# Side-chain changes in a minibinder against GrpE

An arginine in a loop of the target marks this binding site, offering both its charged side chain and its backbone to a partner. The target is the gammaproteobacterial molecular chaperone GrpE, and the binder is a 92-residue miniprotein. All structures and binding effects described here are predicted by computation, not measured.

Target sequence: MQPQTKQEIKVPKMYLTILNHLYEIERKVGDLDEFKKITRNIEKIKNAFLLEDGNEISYEDPMGQKFDETRLDLEAHIVGTNTENLEVIDVVKPIIRVKNQLLGRSYVVQRGIVSVESK

Starting binder: GSDGFDRFLRERPRPDPNNPNRLLVYLDPDPDDYASLPVYDLETGRFLISSDDDGPPLYWELDPESYDPETDILTFYIYDPDGNELAILIID

Co-folded model of the target and the binder:
């Protein structure tokens, strides 16, 4: 079944900027046990992001995930010379994804920028 | 316009170090502020992105005629592999 009209998804660049900074704060806070309560506030802010059309937008942390060239949601920089069994070992930027609740589809609007290394 | 789009194609994409048939495309020419988008596939001349974990890749097309470098608003048309237009993604 084809939709009659095209769905428009407007993503303000400011939302990408804010989500990237929020990710950085979450990573720094998560490294320090004394700041665990702040993680709950970060998660609430993260979950409050909705686009004008009601679609959700959020970041995802790819740390520890496997990488191969089928991953279109990551930009990977290989550490070392071995290209087998690559795993994410450092995250420069998270994946940012828009989720369409009605269609159950998602769209990557920022690829995660990562370093990968053979395990 | 078309001239602004030609400049976009020359300045934003960078070679994918992991796949010589692909270019990485950035939303902002300044690498300190950039958010990267799907890859540009040199064999098909189309942008590729994953939408779902198990689904086939989707195709994006940036509209060269509507691109204005003064505003840098990016309008992508998103297609499934069969060519059906699914959505319009506007990054403002």
């Amino acid at each position: 079944m084809q939709p009659q009209t095209k769905q428009e998804i407007k993503v303000p660049k400011m939302y990408l900027t804010i989500l990237n900074h929020l990710y950085e704060i979450e990573r720094k806070v998560g490294d320090l046990d004394e700041f665990k309560k702040i993680t709950r506030n970060i998660e609430k802010i993260k979950n409050a992001f909705l686009l004008e059309d009601g679609n959700e937008i959020s970041y995802e942390d790819p740390m520890g995930q496997k990488f191969d060239e089928t991953r279109l949601d990551l930009e990977a920089h290989i550490v070392g010379t071995n290209t087998e069994n690559l795993e994410v070992i450092d995250v420069v930027k998270p994946i940012i994804r828009v989720k369409n609740q009605l269609l159950g589809r998602s769209y990557v609007v920022q690829r995660g920028i990562v370093s990968v290394e053979s395990k | 316009g078309s001239d602004g789009f030609d400049r976009f194609l020359r300045e934003r994409p960078r070679p994918d170090p992991n796949n010589p048939n692909r270019l990485l495309v950035y939303l902002d020419p300044d690498p300190d502020d950039y958010a990267s988008l799907p890859v540009y596939d040199l064999e098909t001349g189309r942008f590729l992105i994953s939408s779902d974990d198990d689904g086939p890749p989707l195709y994006w097309e940036l509209d060269p005629e509507s691109y204005d470098p003064e505003t840098d608003i990016l309008t992508f048309y998103i297609y499934d592999p069969d060519g059906n237009e699914l959505a319009i993604l506007i990054i403002d």

At the start, the binder's last strand and terminus pair with the target's backbone from Gln7 to Lys13, while binder residues 36 and 37 hydrogen-bond to that arginine, Arg111. Each candidate changes the parent, meaning the best binder so far, and is compared with it.

## Leu37→Tyr + Val39→Gln

Leu37→Tyr + Val39→Gln brings a large predicted loss, and the parent stays. Leu37 bonds through its backbone to the target's Arg111, and Val39 lies at the margin of the target's Leu72 and Arg111. The candidate cannot be placed reliably, so its contacts are unknown. A bulky ring or a polar amide may fit this strand poorly, but the two effects cannot be separated.

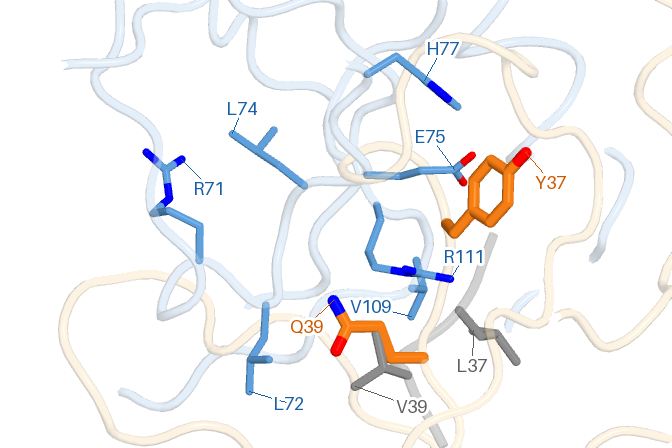
Leu37→Tyr + Val39→Gln laid onto the parent's pose near target Leu72, Val109 and Arg111, with old side chains gray, new ones orange and target residues blue. Here and below, any dashes link polar atoms that lie close in one sampled model; a bond that most other predictions lack is treated as absent in the text.

## Leu37→Ala

With Leu37→Ala, the candidate is expected to be a stronger binder and becomes the parent. Position 37 trades its backbone bond to the target's Arg111 for contact with the target's Val109. Binder Ser50 gains backbone pairing with target Val108, and binder Ser51 bonds to target Arg97, although binder Tyr26 and Tyr34 lose some packing. The small methyl group may let this region settle closer.

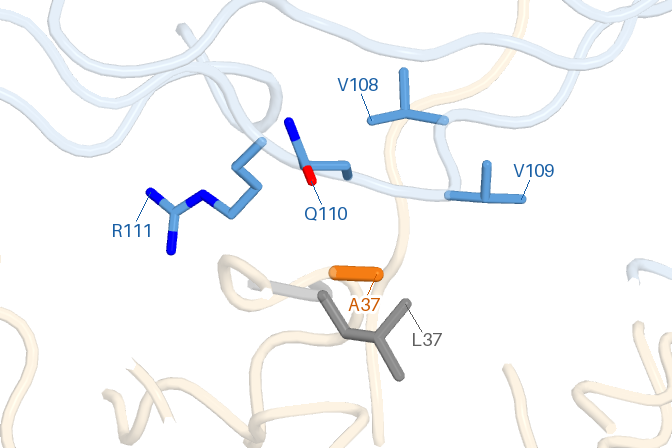
Leu37→Ala beside target Val108, Val109, Gln110 and Arg111.

## Ile49→Phe + Ser51→Pro + Ile88→Thr

Ile49→Phe + Ser51→Pro + Ile88→Thr gives a predicted loss and is dropped. Phe49 reaches the target's Tyr107 as well as Val108, but Pro51 forfeits serine's hydrogen bonds to the target's Arg97 and Ser106, and binder Ser50 loses its backbone pairing. Thr88 stays paired but no longer rests against the target's Lys6 and Glu8. Proline, lacking both a hydroxyl and a backbone NH, is a plausible but unproven cause.

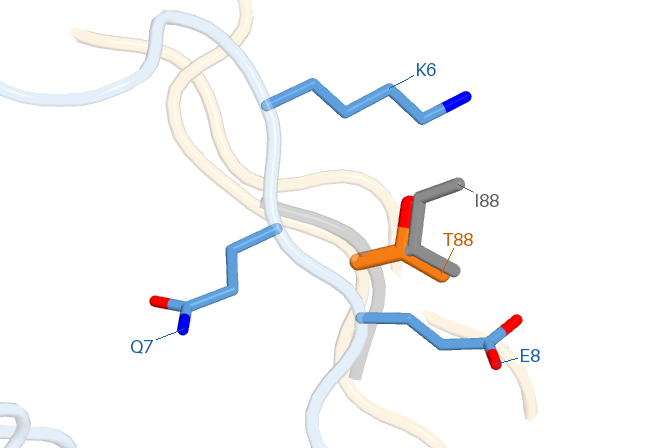
Ile88→Thr beside target Lys6, Gln7 and Glu8.

## Ala37→Trp

Ala37→Trp is expected to make a weaker binder, so alanine stays. Tryptophan keeps the contact with the target's Val109 and adds hydrogen bonds to its Val108 and Arg111. However, binder Ser51 loses its bond to the target's Ser106 backbone, and binder Pro57 leaves target Leu72. The large ring probably makes its own contacts at the expense of the surrounding fit.

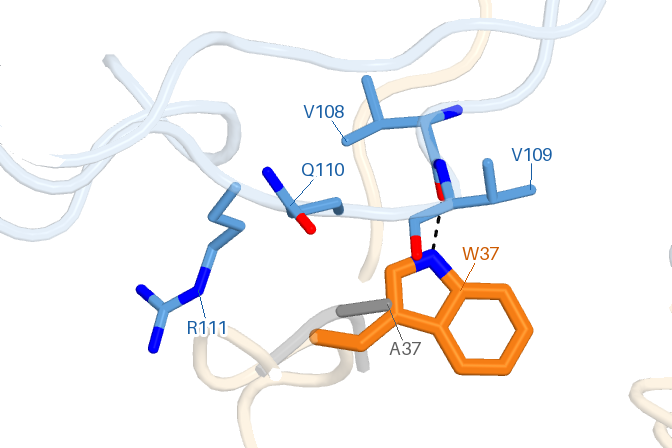
Ala37→Trp beside target Val108, Val109, Gln110 and Arg111.

## Leu27→Met + Ala87→Asn

For Leu27→Met + Ala87→Asn, the predicted loss is large and the parent is kept. Leu27 makes a backbone bond to the target's Lys13, while Ala87, in the pairing strand, lies loosely against the target's Lys6, Gln7, Ile9 and Tyr107. No dependable complex emerges for the candidate. Asparagine is polar and a poor strand former, which could matter, but Met27 may also contribute.

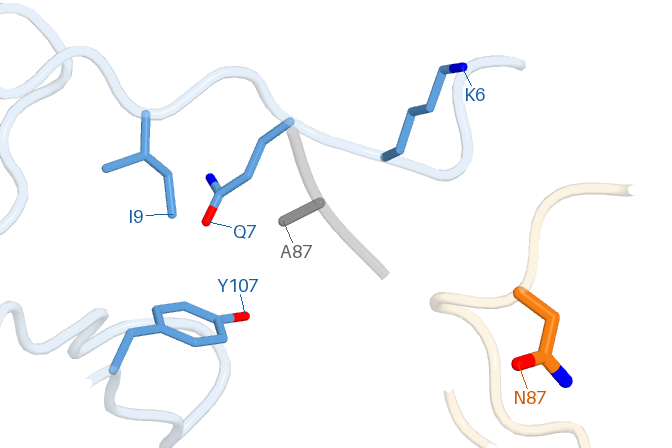
Ala87→Asn laid onto the parent's pose near target Lys6, Gln7, Ile9 and Tyr107.

## Asp92→Tyr

Asp92→Tyr yields a predicted gain and is carried forward. The terminal aspartate forms a salt bridge with the target's Lys10. Tyrosine gives this up, keeps the backbone pairing with target Val11, and lies across target Lys10, Val11 and Pro12. Covering this largely nonpolar surface seems to be worth more than the charge pair.

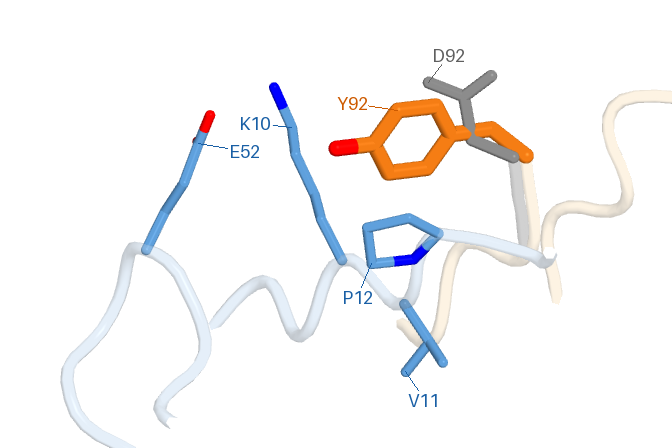
Asp92→Tyr beside target Lys10, Val11 and Pro12.

## Val39→Ile

Val39→Ile leaves predicted binding essentially unchanged, and valine stays. Valine touches the target's Arg111, and the longer isoleucine also reaches target Leu72. There appears to be room for the extra carbon but little reward.

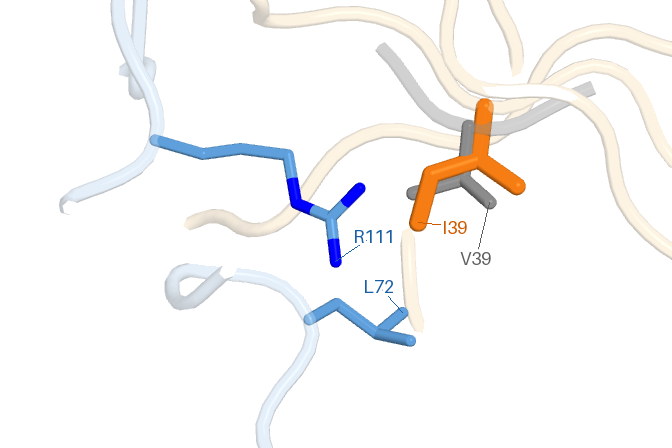
Val39→Ile beside target Leu72 and Arg111.

## Leu24→Ser + Asp53→Pro

The candidate with Leu24→Ser + Asp53→Pro is expected to be a stronger binder and replaces the parent. Leucine lies against the target's charged Glu75 and Arg111, whereas serine hydrogen-bonds to the arginine. Pro53 rests on target Arg97, which aspartate only grazes. Binder Asp16 also gains a salt bridge to Arg111 and binder Pro17 meets target Glu75 and His77, while binder Arg22 loses its bond to target Glu69. A small hydroxyl may suit this charged patch, though neither change is tested alone.

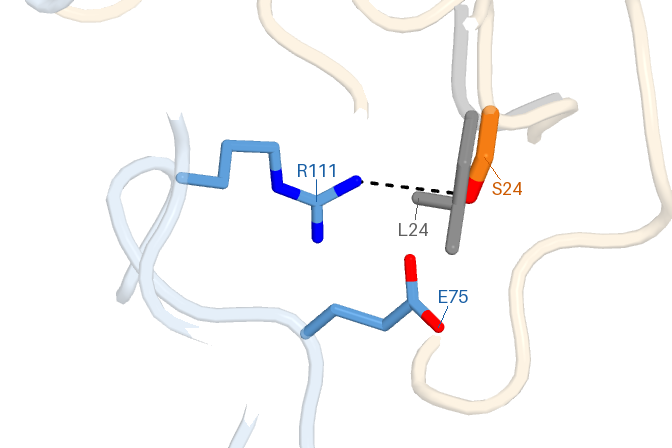
Leu24→Ser beside target Glu75 and Arg111.

## Pro38→Met

Pro38→Met makes no clear predicted difference and is not adopted. Proline has no lasting target contact, and methionine only brushes the target's Arg111. Binder Ser24 gains a bond to target Glu75 while binder Asn18 and Tyr34 lose hydrogen bonds, so the shifts may offset each other.

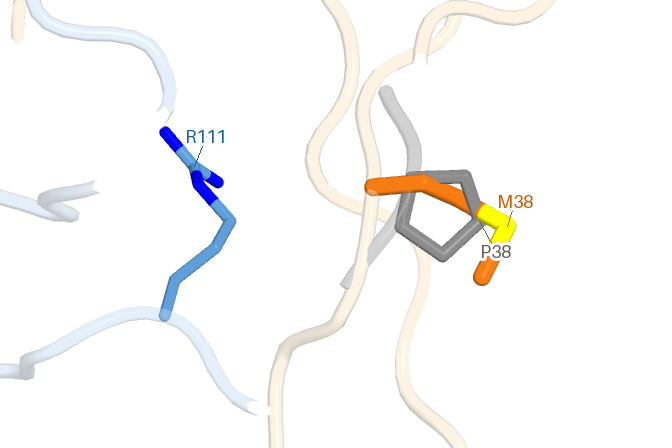
Pro38→Met beside target Arg111.

## Pro13→Leu + Pro38→Met + Ser50→Ala

Pro13→Leu + Pro38→Met + Ser50→Ala produces a predicted gain, and all three are kept. Binder position 13 stays clear of the target, and Met38 again only skims target Arg111. Ala50 preserves serine's contacts with the target's Leu72, Asp73 and Val108, including the backbone pairing, so the hydroxyl looks dispensable. Since Met38 alone is neutral, the benefit presumably involves Leu13, Ala50 or the combination, but the contacts do not explain it.

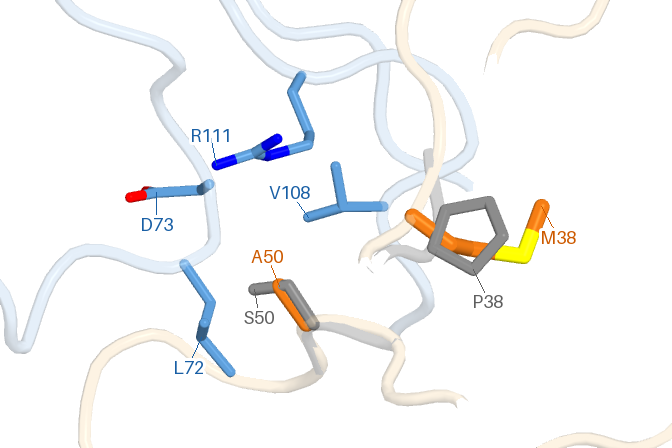
Ser50→Ala + Pro38→Met beside target Leu72, Asp73, Val108 and Arg111.

## Ile90→Ser

A weaker binder is expected from Ile90→Ser, so isoleucine stays. Serine retains the backbone pairing with the target's Ile9 and Val11 but loses the packing against its Glu8 and Lys10. Binder Ser36 also loses a bond to target Glu75. The carbon stems of those charged residues apparently favor a branched hydrophobic neighbor.

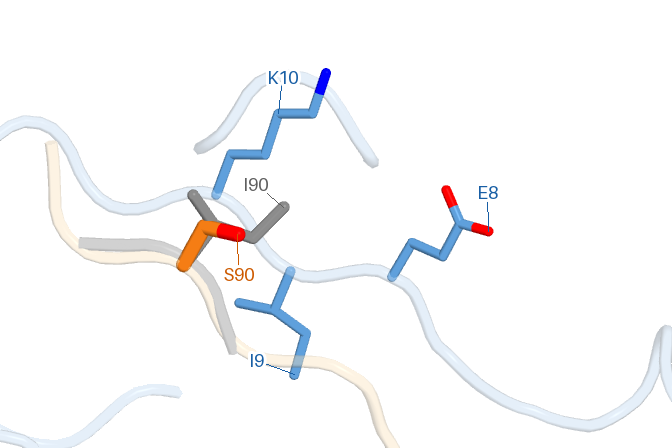
Ile90→Ser beside target Glu8, Ile9 and Lys10.

## Glu61→Asp

With Glu61→Asp, predicted binding holds level and the parent stands. The change shortens an acidic side chain in a binder strand, and neither version engages the target.

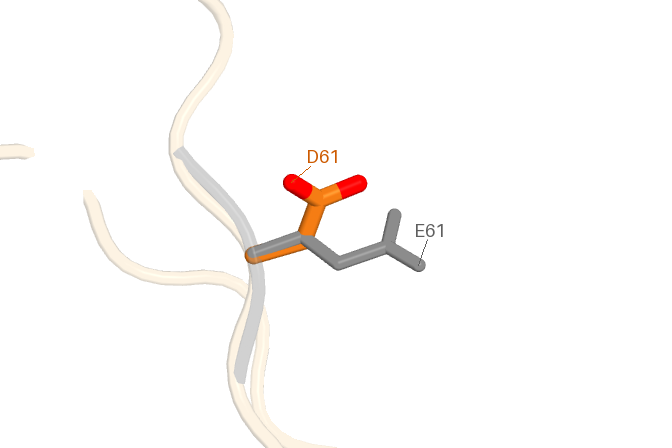
Glu61→Asp, with no target residue close enough to draw.

## Ile49→Val + Leu58→Val + Asn84→Pro

Ile49→Val + Leu58→Val + Asn84→Pro results in a predicted loss and is set aside. Val49 largely gives up isoleucine's contact with the target's Val108, Val58 still meets target Tyr107, and loop position 84 remains off the interface. Binder Asp16 also comes near the like-charged target Glu75. Thinner hydrophobic packing may be responsible, but no change is isolated.

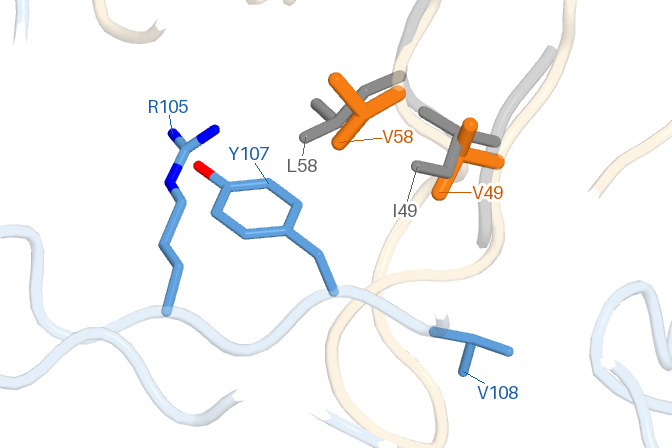
Leu58→Val + Ile49→Val beside target Arg105, Tyr107 and Val108.

## Gly4→Ala

Gly4→Ala is predicted to be neutral, and glycine stays. Alanine generally suits a helix better, but neither residue at this position in the binder's first helix contacts the target.

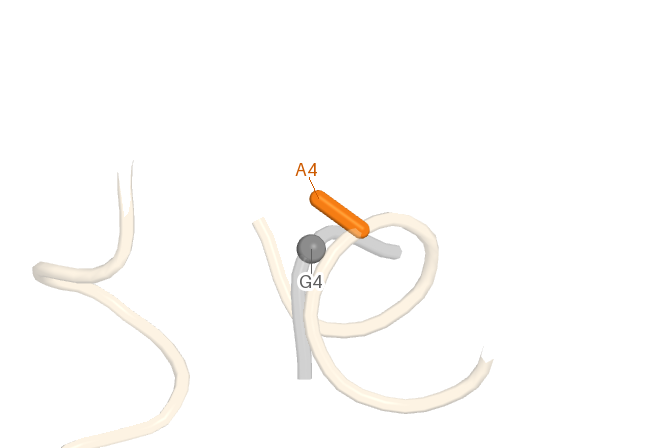
Gly4→Ala, with no target residue close enough to draw.

## Ile88→Leu

Ile88→Leu has no appreciable predicted effect and is not retained. Leucine keeps the backbone pairing with the target's Gln7 and Ile9 and the contact with its Glu8, losing only Lys6. Either hydrophobic shape seems to serve.

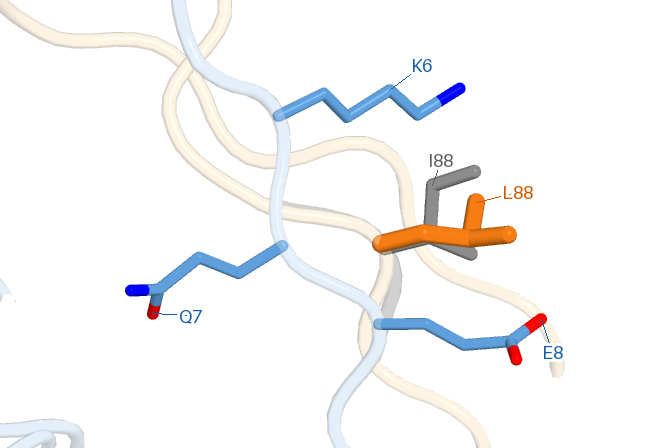
Ile88→Leu beside target Lys6, Gln7 and Glu8.

## Gly4→Ala + Ala37→Leu + Trp60→Ala + Glu61→Asp

Gly4→Ala + Ala37→Leu + Trp60→Ala + Glu61→Asp is expected to give a stronger binder and becomes the parent. Binder positions 4, 60 and 61 make no steady contact with the target, and both residues at 37 only skirt the target's Val108 to Arg111. Binder Leu27 gains contact with target Lys13, while binder Asp16 approaches the like-charged target Glu75. Ala4 and Asp61 are each neutral alone, which points to Leu37, Ala60 or a joint effect that the contacts leave unexplained. Leucine's return suggests that the preference at 37 depends on its surroundings.

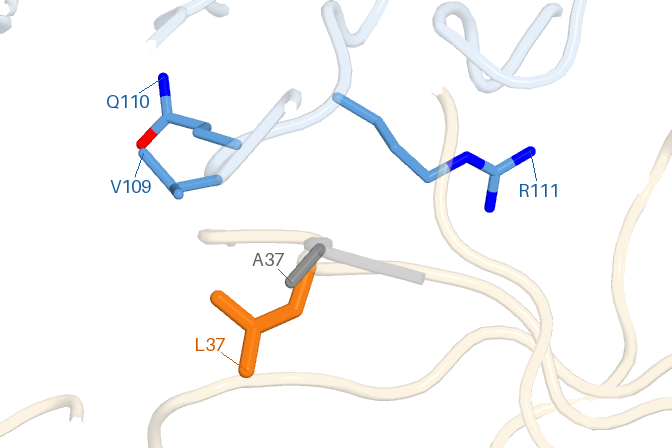
Ala37→Leu beside target Val109, Gln110 and Arg111.

## The resulting design

This last candidate is the best overall, with a confidently modelled interface and a large predicted gain over the start. It carries Gly4→Ala + Pro13→Leu + Leu24→Ser + Pro38→Met + Ser50→Ala + Asp53→Pro + Trp60→Ala + Glu61→Asp + Asp92→Tyr.

Final binder: GSDAFDRFLRERLRPDPNNPNRLSVYLDPDPDDYASLMVYDLETGRFLIASDPDGPPLYADLDPESYDPETDILTFYIYDPDGNELAILIIY

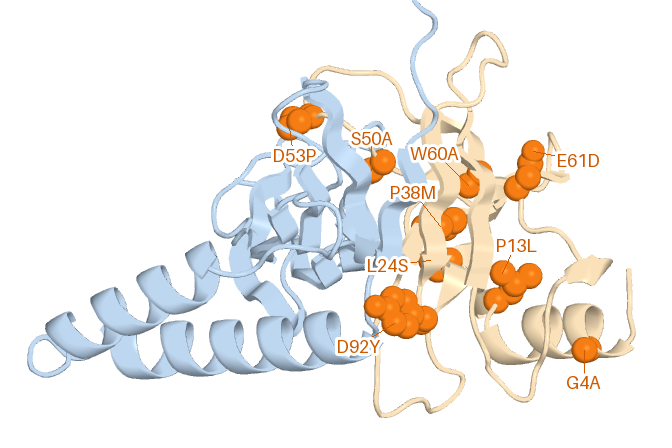
The final complex, with the target pale blue, the binder pale orange and side chains that differ from the start as orange spheres.

## What this target wants

The predictions favor a binder strand paired with the target's Gln7 to Val11, with isoleucine or leucine at binder position 88, isoleucine at 90 and tyrosine at 92 to cover target Lys10 to Pro12. Around the target's Glu75 and Arg111, the best design supplies polar partners through Ser24, Tyr26 and Ser36, with Asp16 bridging to the arginine. Along the target's Ser106 to Val108, it uses hydrophobic Ile49 and Leu58, a small backbone-paired residue at 50, and hydrogen bonds from Ser51 and Asp52.

The predictions disfavor tryptophan at binder position 37 and serine at 90. Tyr37, Gln39, Met27, Asn87, Pro51, Thr88, Val58, Pro84 and either phenylalanine or valine at 49 also warrant caution, though each appears only within a losing combination. Extra contacts from a single side chain are not enough for a predicted gain when they come at the cost of neighboring ones.